# Nanobody design against a Devosia zinc-ribbon 15 domain-containing protein

The starting design was a 114-residue nanobody (VHH) with no reliably modelled position on its target, a zinc-ribbon 15 domain-containing protein from Devosia. Nothing was tested at the bench: all structures and effects on binding were computed.

Target sequence: MPSPYRGEMPYPGKEWTLRHAAEDGQIVICKCNLCKREVRYLAADLLPFLHPDRDALEPPFACSRCGNANWVRVTLTYPTSWDFGVMVIRRPGAVKQVQTWKWVKLGE

Starting nanobody: QVQLQESGGGLVQAGGSLRLSCAASGSTISGLTVGWYRQAPGKQREFVAISDRKGTYYAGSVKGRFTISRDNAKNTVYLQMNSLEPEDTAVYYCNVFIDFNIYWGQGTQVTVSA

Computed backbone of the complex, before any changes:
Amino acid sequence: MPSPYRGEMPYPGKEWTLRHAAEDGQIVICKCNLCKREVRYLAADLLPFLHPDRDALEPPFACSRCGNANWVRVTLTYPTSWDFGVMVIRRPGAVKQVQTWKWVKLGE
Amino acid sequence: QVQLQESGGGLVQAGGSLRLSCAASGSTISGLTVGWYRQAPGKQREFVAISDRKGTYYAGSVKGRFTISRDNAKNTVYLQMNSLEPEDTAVYYCNVFIDFNIYWGQGTQVTVSA
């Protein structure tokens, strides 16, 4: 299990939440143990998209390559000085609109 | 590719109810994190409800009035909205978290008149 602590333990019976991970500056590492795809996020970058009180260790994403979700595991880690400029992470980028197409009969 | 289509929006009087639907294609929603968000004119898109494998979560302003649910057989996510208030007026979007990405629907307008 990852060690999420930065200075205070969560109280007994409390989960380590996405808010805790974000406040601690943690990196969320999502790995599909079947197809081996691994993606890393800053926990703070996930806050706009996920509830802050959710369990930080619950996978937020499924892996489409191996079907749905069951093999994705989350690890939380703290960046070290060795990671800067080296560790590859995913950050929010541009939002794309997708042009959809209707099927119609010709001439309608 | 995953596509989402919302429906069920419309005009309703305060105190009324609506049920929004979000039909998914291109992937099953079973076991996926799915959610509802809304954007009122001139405001940022805000969280409404999310469902994942561990449970459901709601924005404070809608808790007790709105319920997220899903029907895996129909591959559809629902948002039951009760006791609607004018402040609930917005375009409602669903999303799904798959392939290490977030896919959004096009939105459905909900308008609550006083």

Residues are numbered sequentially along each chain, without an antibody numbering scheme. Every change was made in the nanobody and compared with the parent sequence, meaning the best design up to that point.

Trial 1. L32H, applied to the starting design, yielded a far tighter predicted binder. With leucine at this CDR1 position, the complex had no dependable pose. Histidine lay against target F61 and A62 and hydrogen-bonded to the A62 backbone. Its flat, polar ring probably suited a spot offering both an aromatic neighbour and exposed main chain. L32H was carried forward.

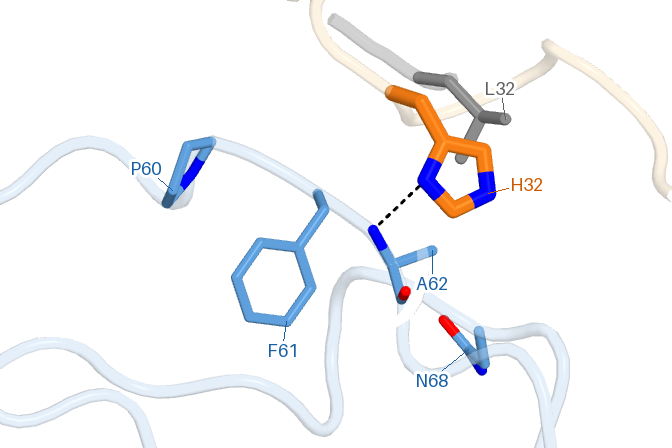
L32H near target P60, F61, A62 and N68, with the old side chain in gray, the new one in orange and target residues in blue. Dashes in these pictures mark polar contacts in a single prediction; the text goes by what most predictions agree on, which may be fewer bonds.

Trial 2. Binding-wise, the Y57D variant was predicted to be impaired. The CDR2 tyrosine had rested against target H51 and R54, whereas aspartate only grazed H51. Binder K54 also lost its salt bridge to target D55. A short carboxylate probably could not replace the broad surface of the ring, and the change was dropped.

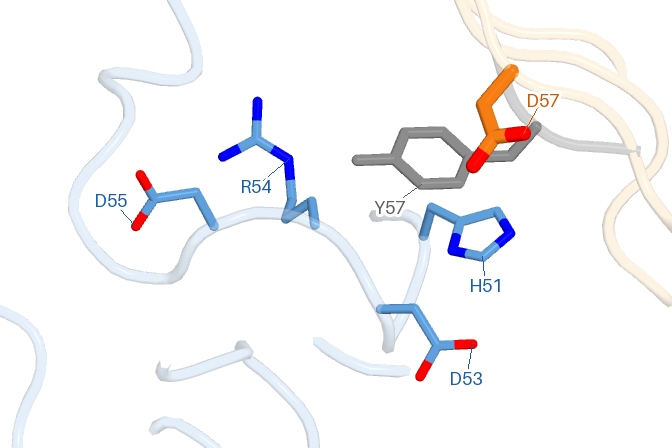
Y57D beside target H51, D53, R54 and D55.

Trial 3. The modelled effect of D52Q was to reduce target engagement. In CDR2, aspartate had formed a salt bridge with target R54. Glutamine packed against and hydrogen-bonded to target R54 and E58, and the backbones of binder R53 and K54 gained hydrogen bonds to E58. However, those two residues lost their salt bridges to target E58 and D55, respectively. The neutral contacts apparently did not make up for the lost charge pairs, so D52 stayed.

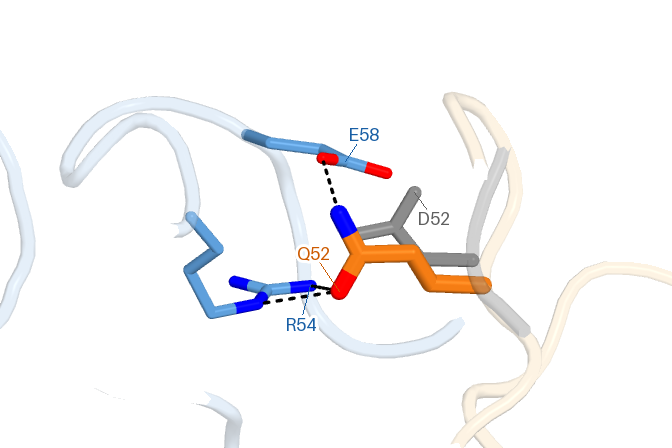
D52Q with target R54 and E58.

Trial 4. F97G gave a much looser binder in the prediction. This CDR3 phenylalanine had nestled among target Y41, L46, L50, P60 and F61, a largely hydrophobic patch. With glycine, the nanobody could no longer be placed with confidence. The ring likely served as an anchor, and it was retained.

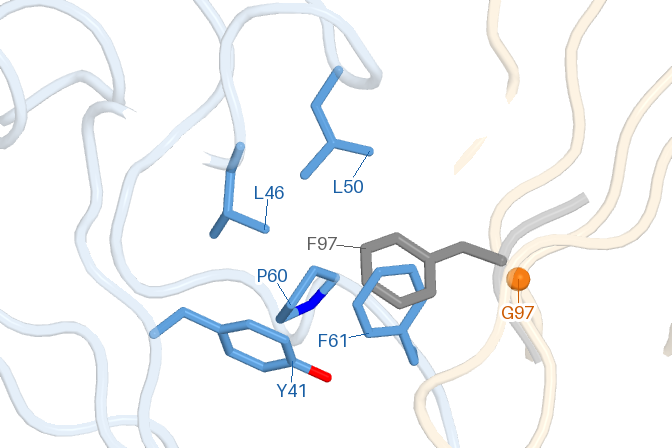
F97G amid target Y41, L46, L50, P60 and F61.

Trial 5. Predicted binding of the H32K variant was severely impaired. Histidine had supplied packing on target F61 and A62 and a hydrogen bond to the A62 backbone, while lysine left no reliable pose. Since both leucine and lysine fared poorly here, the site seemed to need more than a greasy chain or a hydrogen-bond donor alone. The parent sequence kept H32.

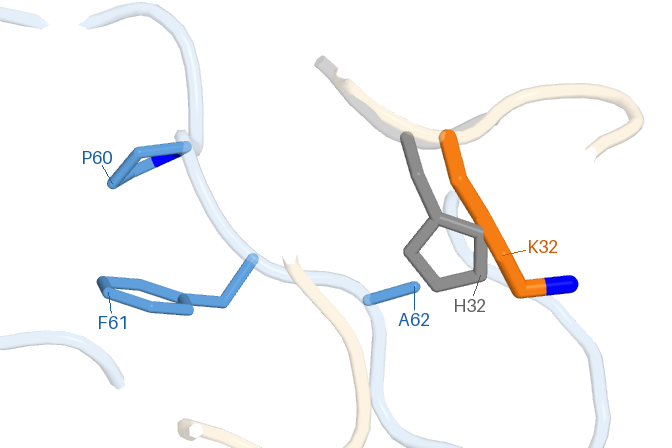
H32K next to target P60, F61 and A62.

Trial 6. With N101V, computed target engagement fell below that of the parent sequence. The CDR3 asparagine had hydrogen-bonded to target R90, which valine scarcely reached. A nonpolar side chain offers nothing to accept a hydrogen bond from arginine, which probably explained the decline. The change was not kept.

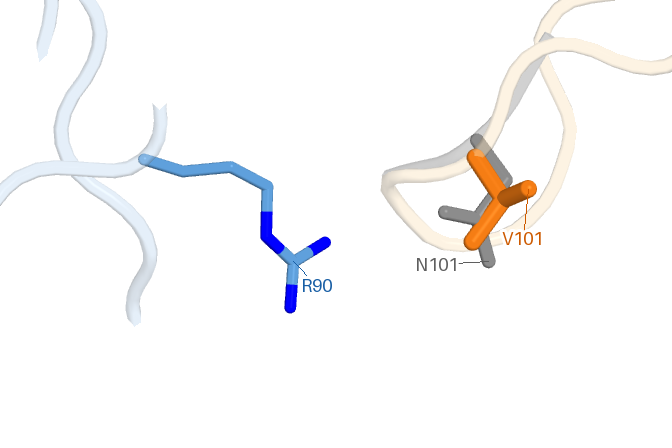
N101V and target R90.

Trial 7. R53N yielded a binder expected to hold the target more loosely. The CDR2 arginine had formed a salt bridge with target E58 while lying against target P59 and A69. Asparagine managed only a hydrogen bond to E58, and the bridge from binder K54 to target D55 disappeared. Loss of charge, reach or both could have been responsible. R53 remained.

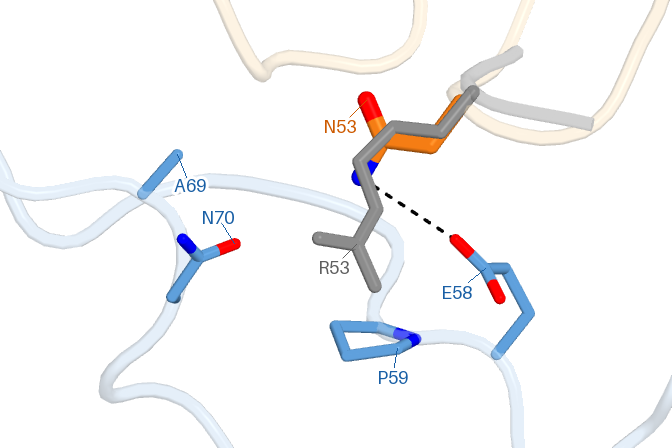
R53N near target E58, P59, A69 and N70.

Trial 8. In terms of predicted binding, the Y57E variant was greatly impaired. Tyrosine's packing on target H51 and R54 gave way to a glancing contact with H51. As with aspartate, the missing ring was a likely cause, and a negative charge may also have sat poorly near target D53 and D55. The contacts did not explain why glutamate cost more than aspartate. The change was discarded.

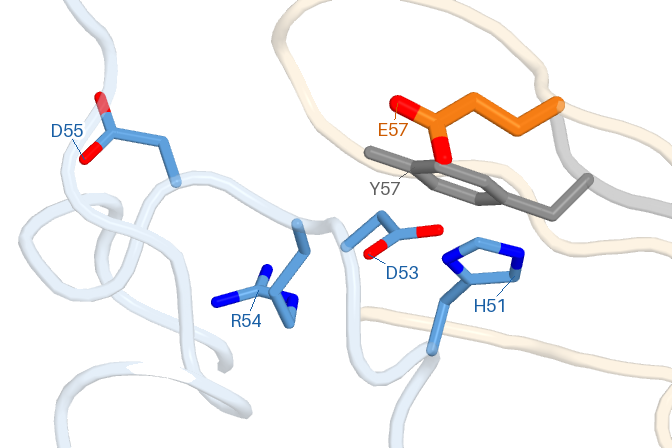
Y57E beside target H51, D53, R54 and D55.

Trial 9. N101D left modelled target engagement comparable to that of the parent sequence. The hydrogen bond to target R90 became a salt bridge, with no clear benefit. Taken with the valine result, this suggested that a polar partner for R90 was enough, perhaps because a charged group costs more to strip of water. The parent sequence kept N101.

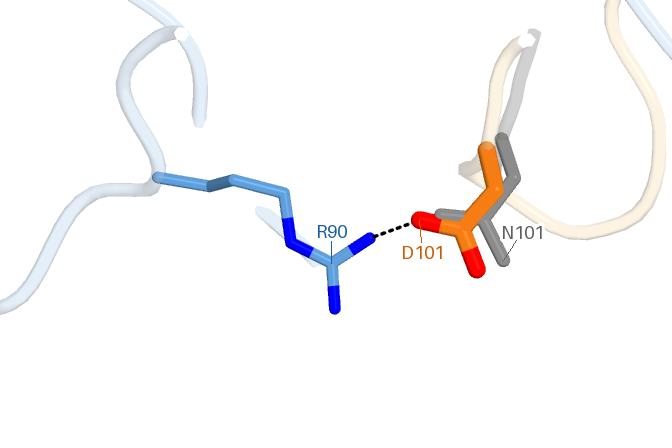
N101D and target R90.

Trial 10. R53S, applied to the parent sequence, yielded a looser predicted binder. Serine hydrogen-bonded to target E58 but gave up arginine's salt bridge and its packing on target P59 and A69. Elsewhere, binder Y37 gained a hydrogen bond to the target P48 backbone, and binder Y57 lost its packing on target R54. A small polar residue again seemed unable to cover this site, and the change was dropped.

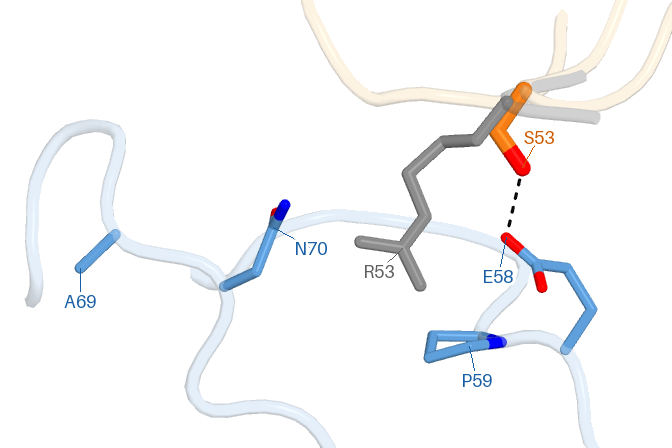
R53S near target E58, P59, A69 and N70.

Trial 11. Binding of the R53K variant was also predicted to be impaired. Lysine preserved the salt bridge to target E58 but not the packing on target P59 and A69, and binder K54 lost its bridge to target D55. Positive charge alone was therefore insufficient. All three replacements had given up the P59 and A69 contacts, which pointed to the shape and reach of arginine. R53 stayed.

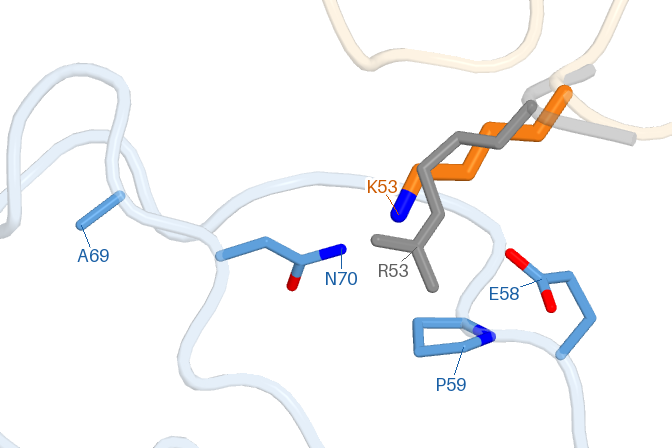
R53K near target E58, P59, A69 and N70.

Trial 12. The computed effect of I98G was to improve target engagement. The CDR3 isoleucine had only brushed target F61 and S64, and glycine brushed F61 alone. Binder Y37 gained a hydrogen bond to the target P48 backbone, while binder K54 lost its bridge to target D55. Both shifts had also appeared in poorer variants, so the contacts offered no clear explanation. Glycine may have let the loop settle more comfortably beside F97. The parent sequence became L32H+I98G.

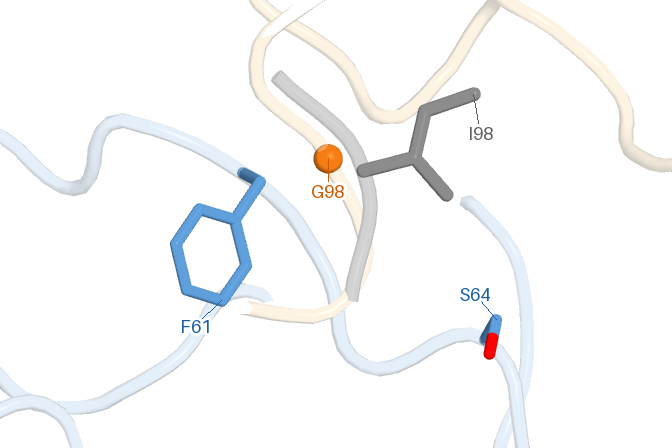
I98G with target F61 and S64.

Trial 13. F97A produced a far looser binder in the model. Phenylalanine's contacts with target Y41, L46, L50, P60 and F61 were replaced by no dependable pose at all. Alanine is less flexible than glycine yet fared similarly, so the missing bulk was a likelier cause than a floppy backbone. F97 was retained.

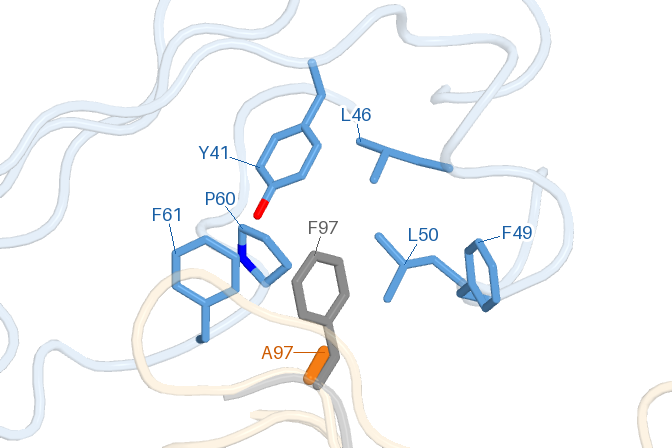
F97A amid target Y41, L46, F49, L50, P60 and F61.

Trial 14. Binding-wise, the Y57V variant was computed to be impaired. Valine still packed on target H51 but no longer on target R54, and binder F47 lost its own contact with H51. Because an uncharged replacement also did worse, the common shortcoming at this position appeared to be the lack of a ring spanning both target residues. Y57 stayed.

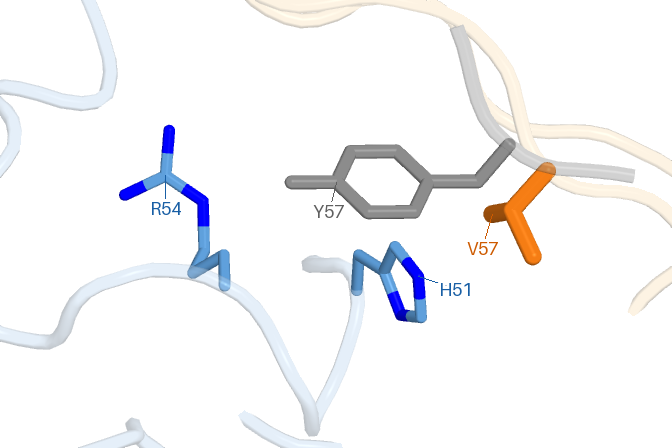
Y57V beside target H51 and R54.

Trial 15. F100L raised predicted target engagement above that of the parent sequence. The CDR3 phenylalanine had packed on target C30, R37, V39 and F61, with backbone hydrogen bonds to target Y41 and R90. Leucine made only light contact with target R37, S64 and R90. Binder T33 and Y37 lost hydrogen bonds to the backbones of target P60 and P48, respectively. Binder R53 traded its salt bridge with target E58 for a backbone hydrogen bond, and binder D52 came to lie against E58 despite their like charges. These contacts did not account for the gain, though the smaller side chain may have let CDR3 sit differently. F100L was carried forward.

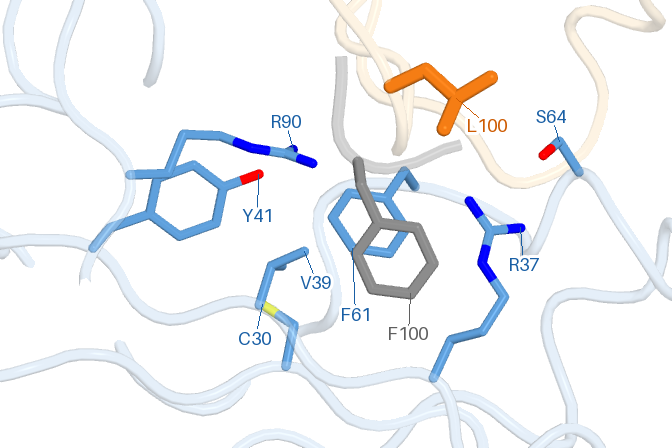
F100L among target C30, R37, V39, Y41, F61, S64 and R90.

Trial 16. I102V yielded a binder predicted to be about equivalent to the parent sequence. Both side chains at this CDR3 position rested on target F49, so the extra carbon of isoleucine seemed to matter little. The change was not adopted.

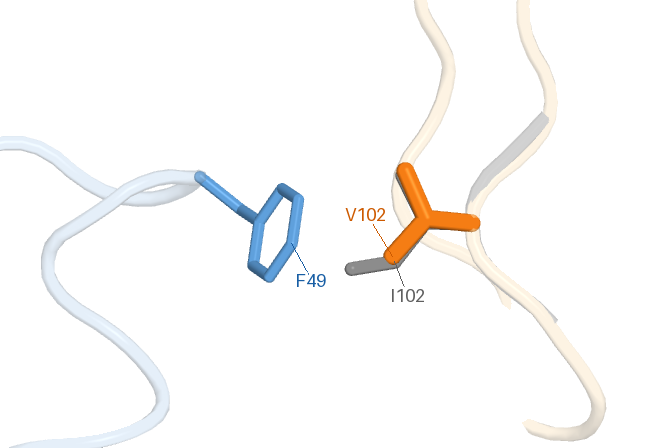
I102V and target F49.

The best design overall was L32H+I98G+F100L, which had a confidently modelled interface and was predicted to bind far better than the starting design.

Final nanobody: QVQLQESGGGLVQAGGSLRLSCAASGSTISGHTVGWYRQAPGKQREFVAISDRKGTYYAGSVKGRFTISRDNAKNTVYLQMNSLEPEDTAVYYCNVFGDLNIYWGQGTQVTVSA

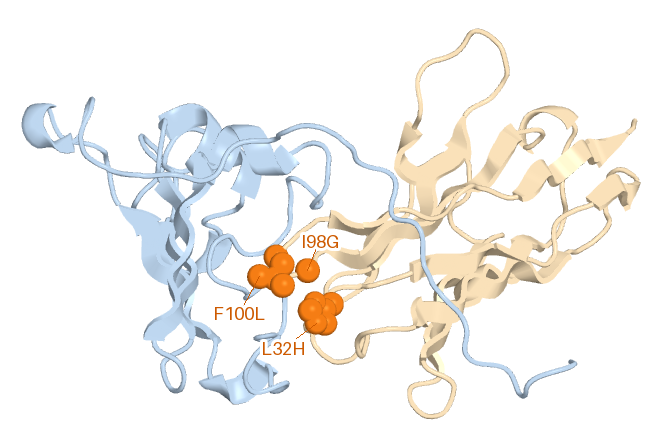
The whole final complex, with the target in pale blue, the nanobody in pale orange and the side chains that differ from the start as orange spheres.

The predictions favored a large hydrophobic side chain at binder position 97, where phenylalanine finally contacted target Y41, L46, F49, L50, P60 and F61, and histidine at 32 against target F61 and A62. Glycine or alanine at 97, or leucine or lysine at 32, left no reliable pose.

In CDR2, the predictions favored aspartate at 52 to pair with target R54, arginine at 53 to reach across target E58, P59 and A69, and tyrosine at 57 to cover target H51 and R54. Every replacement tried at these positions did worse, including the conservative R53K and especially Y57E.

Elsewhere in CDR3, less bulk was favored at 98 and 100, where glycine and leucine outperformed larger residues. Position 101, when tested, preferred asparagine or aspartate to valine opposite target R90, while 102 accepted isoleucine or valine on target F49. The final model also had binder D99 forming a salt bridge with target R37 and hydrogen bonds with target S64, and binder G31 and T33 making backbone hydrogen bonds with target A62 and P60, although none of these positions was varied. Overall, the predictions favored keeping the ring-bearing anchors and the CDR2 side chains intact, and an added contact or charge did not by itself improve a design.